Fitting a nanobody to an archaeal plasmid stabilization protein

How can a binder cover greasy side chains that lie among charged ones? That is the problem at this site on an archaeal plasmid stabilization system protein, where a strand adjoins helices that mix hydrocarbon, acidic and basic groups.

The target sequence is: MFSVLIHPDVAKFLDKLSEEDRRRCVEALRRLKEDPFTPHPGADIKKLKGRDKTMYRLRVGDFRFEYFVEGNTVYVVEAFRRGRGYR

The starting nanobody is: QVQLQESGGGLVQAGGSLRLSCAASEHLDRFYGIGWFRQAPGKEREFVAAIDLIFDITYYADSVKGRFTISRDNAKRTQYLQMSSLKPEDTAVYYCAASRRVSLLRKVEAYDYWGQGTQVTVSS

Modelled complex:
């Protein structure tokens, strides 16, 4: 299993969500402990290109979480809602 | 409504051990964090220990590291605080708590549900 660490900004993002949206996002993030590389039911994973470090994006409904993996640890460093390209 | 009930407090000699329990009326997976706080007479309630239930990360106040261990048993809907090498300074009312927040689990403000408290008294 992997350890998962989330950036404080990601934690704050989760706390601002409705209870139902937070629950869905937390459940999907929790599954990264088991497998951070393979999509899960209800949560898609995409490998991002054009980075010095291999990055991934977890999609949960309208929400996106970007992370990287070093050793046995998943670092979740950004969170945003779909359509936030201007963020 | 969520109810938390502590048990296991009492009088113990310095250097002794004590195990606190906290039974919840609901399954612990309803929460994102669980923790223990304590309050000595005339002082503010202070952080003791917590578990981030999303990622299973434990946190301890510096004053209790190496002496106290927080744990849980999901089947029994119970969290525990195992206290060892107790000191008179550990004398306080101990409260268990649960949170539906992801952040700030070391802070009182993060916790939505509280027990009634159990007295721990450590004599010299």

Every structure and binding outcome here comes from computer prediction, and none is measured. Positions run sequentially along each chain, without antibody numbering. All mutations are in the nanobody, whose binding loops are CDR1, CDR2 and CDR3. Each mutant is made from and compared with the working design, the best so far. Initially that is the starting nanobody, which has no reliable predicted placement on the target.

Q: What follows from Y to I at position 32 (CDR1) with S to T at position 103 (CDR3)?

A: The mutant scores below the starting nanobody and is dropped. Neither docks convincingly, so no contacts explain the difference.

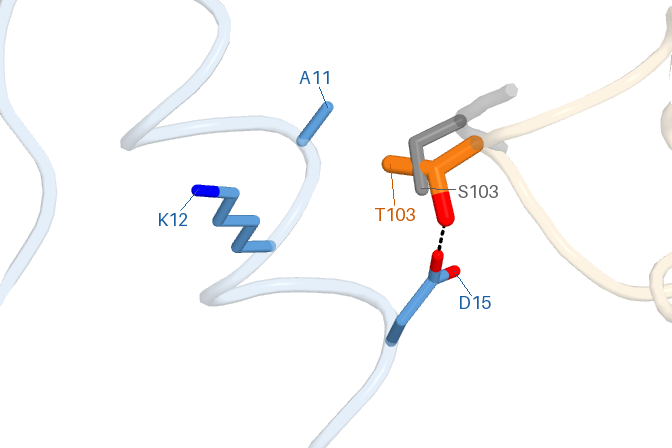
S to T at position 103 near target A11, K12 and D15, with the old side chain gray, the new one orange and target residues blue. Here and below, any dashes link polar atoms that lie close in one sampled model; some don't hold up in repeat predictions, and the text doesn't count them.

Q: What about F to E at position 55 (CDR2) with R to D at position 100 (CDR3)?

A: The modelled interface improves, and both mutations carry forward. A definite pose appears, with E55 resting against the target's strand at L5 and I6 and hydrogen bonding to the I6 backbone. D100 makes a backbone hydrogen bond with target R22, although it lies near the similarly charged target E19. Removing an arginine near R22 may help, but neither mutation can be credited alone.

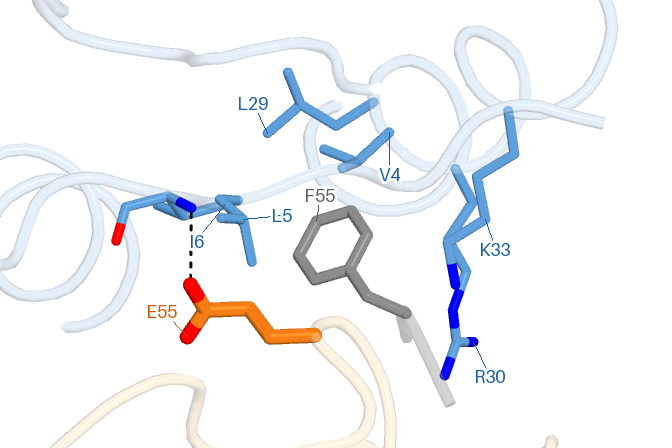
F to E at position 55, with target V4, L5, I6 and K33.

Q: How does S to T at position 103 fare alone?

A: It scores far below the working design. S103 holds target D15 through both side-chain and backbone hydrogen bonds, whereas the mutant has no dependable pose. Threonine keeps the hydroxyl, so its extra methyl probably crowds the site or alters the loop.

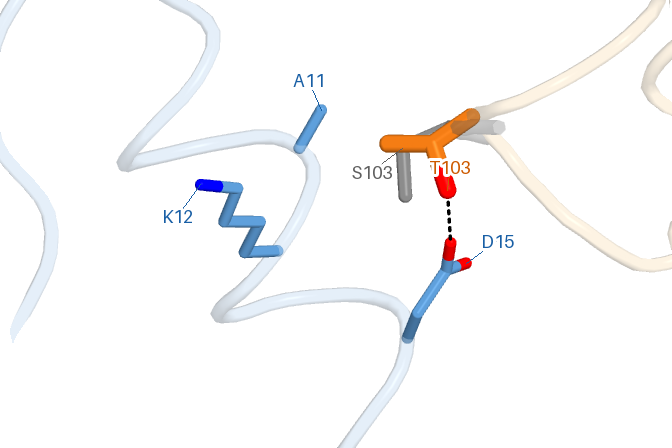
S to T at position 103, with target A11, K12 and D15.

Q: What comes of Y to R at position 32 with L to Y at position 53 (CDR2)?

A: The modelled interface deteriorates sharply. Y32 lies against target R22 and V26, while L53 only grazes target R30 and K33. Putting a positive charge beside R22, or a large ring at 53, could explain why the pose dissolves.

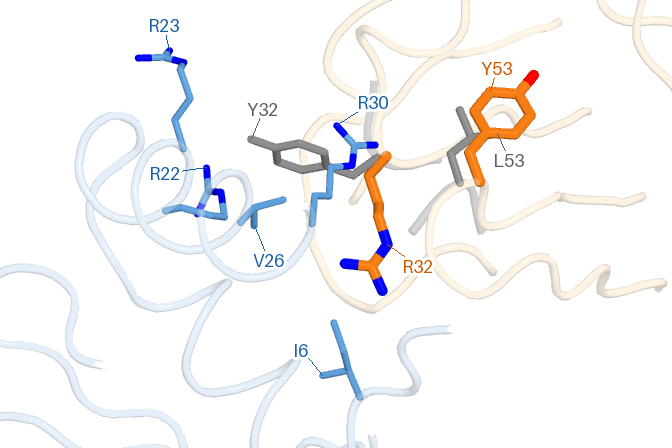
Y to R at position 32 and L to Y at position 53, overlaid on the earlier pose near target R22, V26 and R30.

Q: And L to I at position 53 with E to M at position 55?

A: This mutant scores above the working design and replaces it. I53 brushes target R30 and K33 much as leucine does. M55 gives up glutamate's hydrogen bond but still covers target L5 and I6, and binder I57 now meets L5. A flexible, nonpolar chain plausibly suits this greasy strand, though the two mutations are not separated.

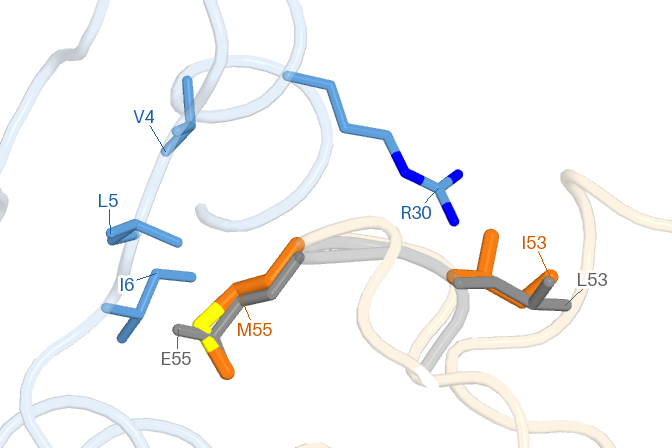
E to M at position 55 and L to I at position 53, with target L5, I6 and R30.

Q: What does D to W at position 29 (CDR1) do?

A: The modelled interface deteriorates. The backbone hydrogen bond with target R30 survives, but binder I57 loses its packing against target L5. The bulky ring may shift the nanobody, and it removes a negative charge near an arginine.

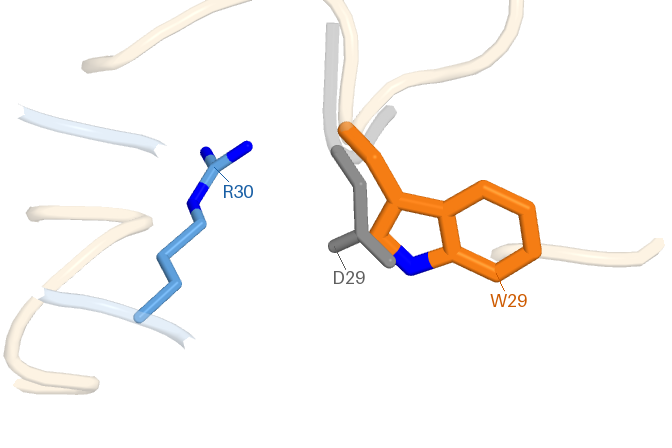
D to W at position 29, with target R30.

Q: How about D to S at position 29 with R to K at position 101 (CDR3)?

A: The pair scores far below the working design. Binder D29 bonds through the backbone with target R30, and binder R101 leans on target D15, but the mutant cannot be placed reliably. Lysine retains the charge without arginine's broad, flat tip. Either mutation could be responsible.

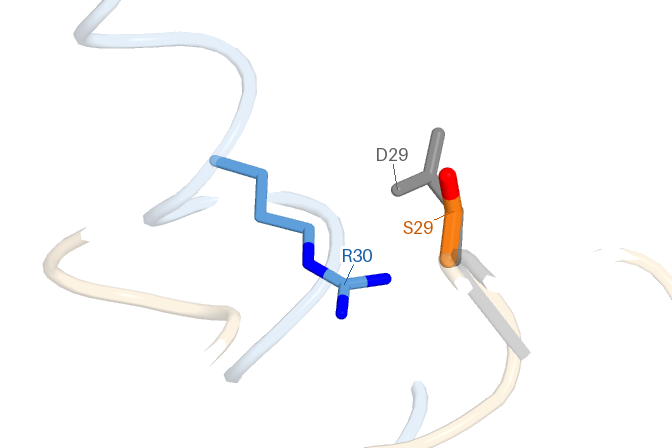
D to S at position 29, overlaid on the earlier pose near target R30.

Q: What results from R to T at position 30 (CDR1) with R to G at position 101?

A: The modelled interface deteriorates badly, leaving no trustworthy pose. Binder R30 sits near target R23, so removing it should ease repulsion. However, glycine strips away the side chain that meets target D15 and may loosen CDR3, a possible but unisolated cause.

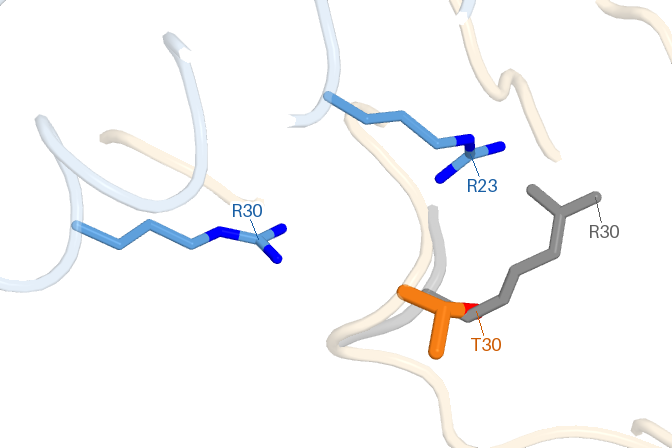
R to T at position 30, overlaid on the earlier pose near target R23 and R30.

Q: Where does D to N at position 29 lead?

A: It scores far below the working design, and docking becomes uncertain. Asparagine is nearly aspartate's size, which suggests that the negative charge near target R30 matters. Yet the contact here is through the backbone, and neutral tryptophan does less harm, so charge is only a partial explanation.

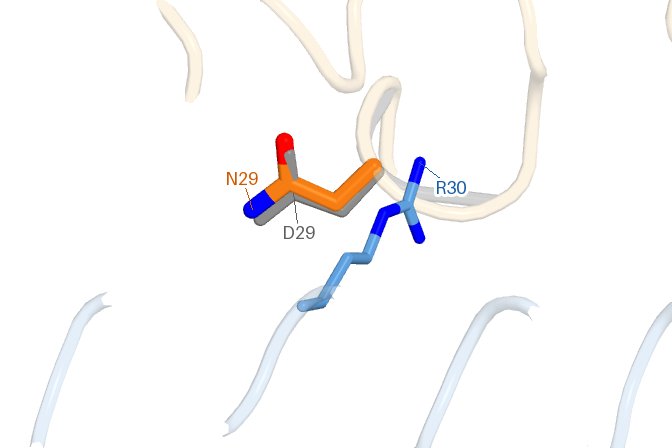
D to N at position 29, overlaid on the earlier pose near target R30.

Q: What is the effect of D to K at position 112 (CDR3)?

A: The modelled interface improves, and K112 joins the working design. Aspartate has no consistent contact with the target, while lysine just reaches target E19. So light a touch suggests a favorable electrostatic setting more than a new anchor.

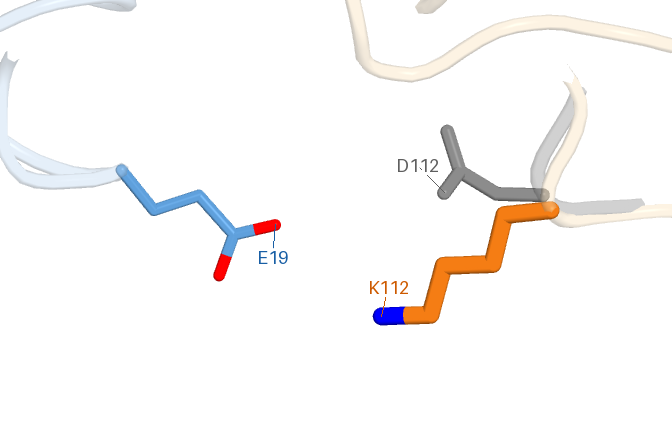
D to K at position 112, with target E19.

Q: And D to N at position 100?

A: The mutant scores about level with the working design, which keeps D100. Asparagine preserves the backbone hydrogen bond with target R22 and removes the like-charge pairing with target E19. The negative charge therefore seems dispensable here.

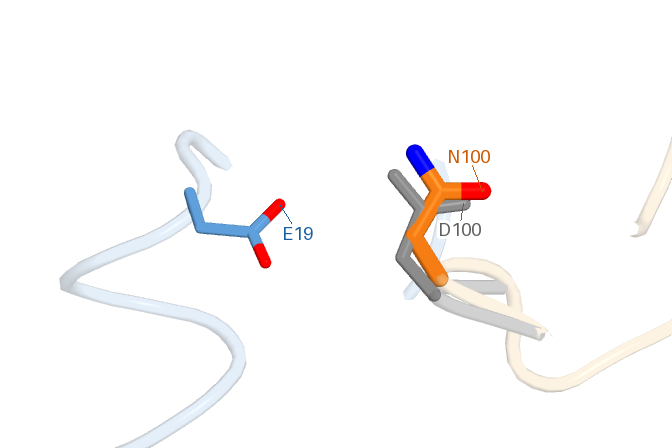
D to N at position 100, with target E19.

Q: What happens with D to Y at position 56 and I to V at position 57, both in CDR2?

A: The modelled interface deteriorates greatly. Y56 merely rests against target K33, where D56 forms a salt bridge. The shorter V57 loses isoleucine's faint contact with target L5, and binder F31 loses its backbone hydrogen bond with target R30. The missing ion pair is a likely contributor.

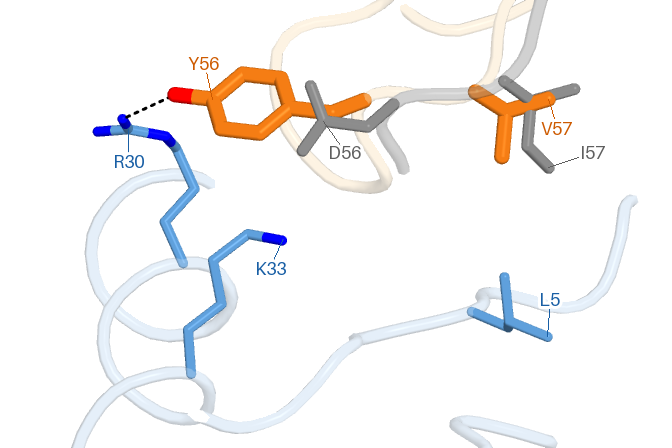
D to Y at position 56 and I to V at position 57, with target L5, R30 and K33.

Q: What about I to V at position 53 with V to A at position 102 (CDR3)?

A: Together they score far below the working design, with no settled pose. I53 only skims target R30 and K33, but V102 nestles among target A11, L14 and R22 and makes a backbone hydrogen bond with D15. Shrinking that well-surrounded valine is the likelier cause, though it is not tested alone.

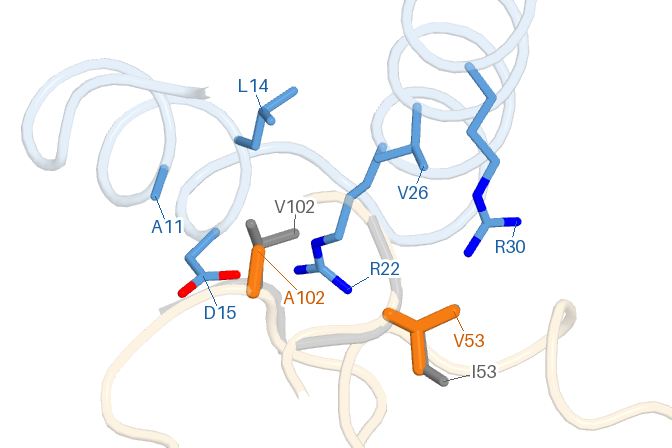
V to A at position 102 and I to V at position 53, overlaid on the earlier pose near target A11, L14, R22 and R30.

Q: How does D to N at position 56 fare?

A: The modelled interface deteriorates severely. The salt bridge with target K33 disappears, and N56 finds no lasting contact. Since size hardly changes, this mutant points to the charge itself, consistent with the tyrosine result.

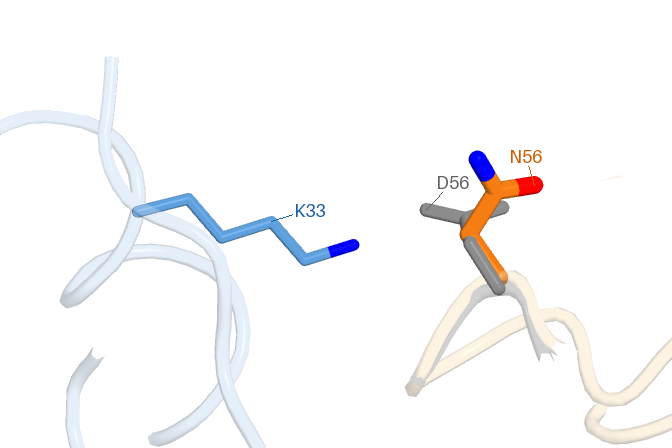
D to N at position 56, with target K33.

Q: What follows from M to Y at position 55 with D to R at position 100?

A: The mutant scores far below the working design and has no reliable placement. A rigid ring may fit target L5 and I6 less well than methionine, and R100 may repel target R22. Their separate effects are unknown.

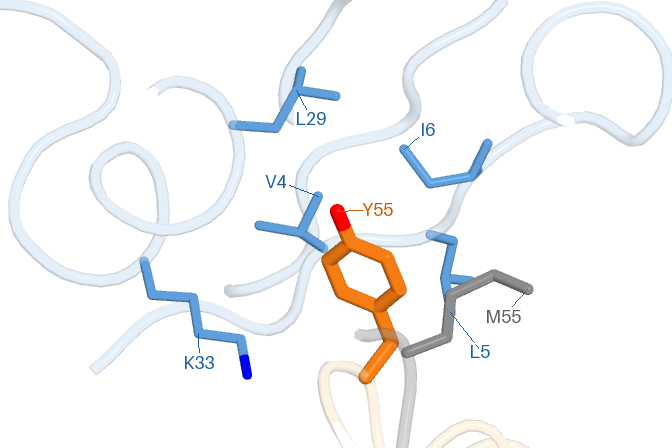
M to Y at position 55, with target V4, L5, I6 and K33.

Q: And Y to Q at position 32 with I to P at position 57?

A: The modelled interface deteriorates steeply, and the pose is lost. Glutamine lacks the aromatic face that Y32 presents to target R22 and V26. I57 scarcely reaches target L5, but proline could distort CDR2, so either mutation may be to blame.

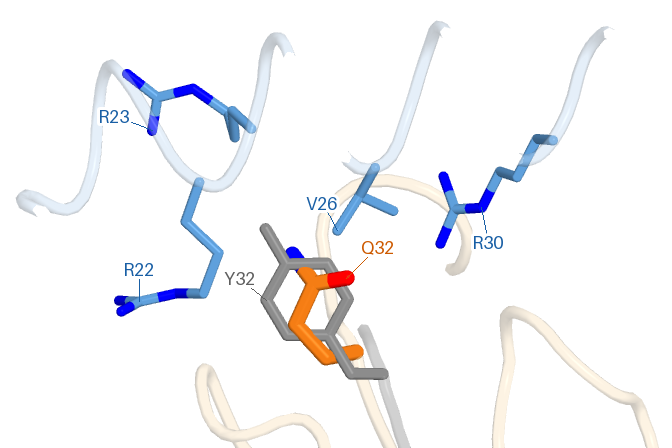
Y to Q at position 32, with target R22, R23, V26 and R30.

Q: What does I to T at position 53 bring?

A: It scores above the working design and is kept. Where isoleucine only brushes target R30 and K33, T53 makes both side-chain and backbone hydrogen bonds with R30. Binder D29 also gains packing and a salt bridge with that arginine. A small hydroxyl-bearing residue appears to organize a polar network around it.

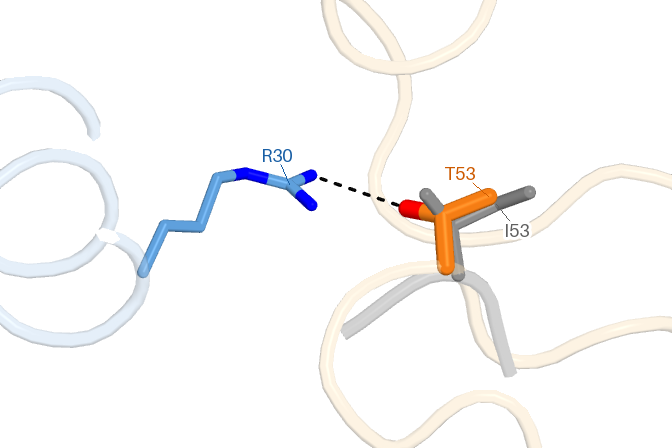
I to T at position 53, with target R30.

Q: What comes of M to F at position 55?

A: The modelled interface deteriorates heavily. F55 touches target V4, I6, L29 and K33 but leaves L5. Binder I54 trades packing on target I6 for R30, and binder V102 loses packing on target R22. The ring seems to displace its neighbors, so touching more residues need not mean a better fit.

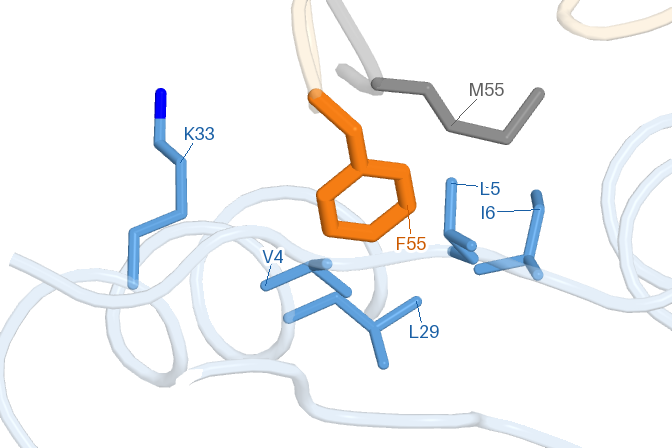
M to F at position 55, with target V4, L5, I6, L29 and K33.

The best design overall carries T53, M55, D100 and K112. It scores far above the starting nanobody, and its interface is predicted with confidence.

Its sequence is: QVQLQESGGGLVQAGGSLRLSCAASEHLDRFYGIGWFRQAPGKEREFVAAIDTIMDITYYADSVKGRFTISRDNAKRTQYLQMSSLKPEDTAVYYCAASDRVSLLRKVEAYKYWGQGTQVTVSS

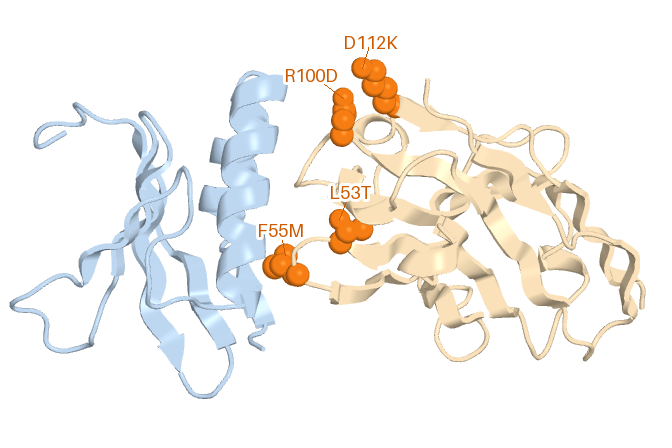
The final complex, with the target pale blue, the nanobody pale orange and side chains that differ from the start as orange spheres.

The predictions favor a binder that meets this target's charges precisely and covers its nonpolar patches without excess bulk. Target R30 is best served by an acid at binder position 29 and threonine at 53, alongside a backbone hydrogen bond from F31. Target K33 calls for an acid at 56. Binder M55 covers the strand at target L5 and I6, I54 spans I6 and V26, and the ring of Y32 lies on R22 and V26.

In CDR3, the modelled interface grips target D15 through an R101 salt bridge and the small hydroxyl of S103, while V102 packs against target A11, L14 and R22. Position 100 accepts aspartate or asparagine, and lysine is preferred over aspartate at 112. The predictions argue against neutralizing 29 or 56, placing an aromatic ring at 55, or adding even a methyl at 103. Changes at 32, 101 and 102 also look risky, although that evidence comes only from paired mutations.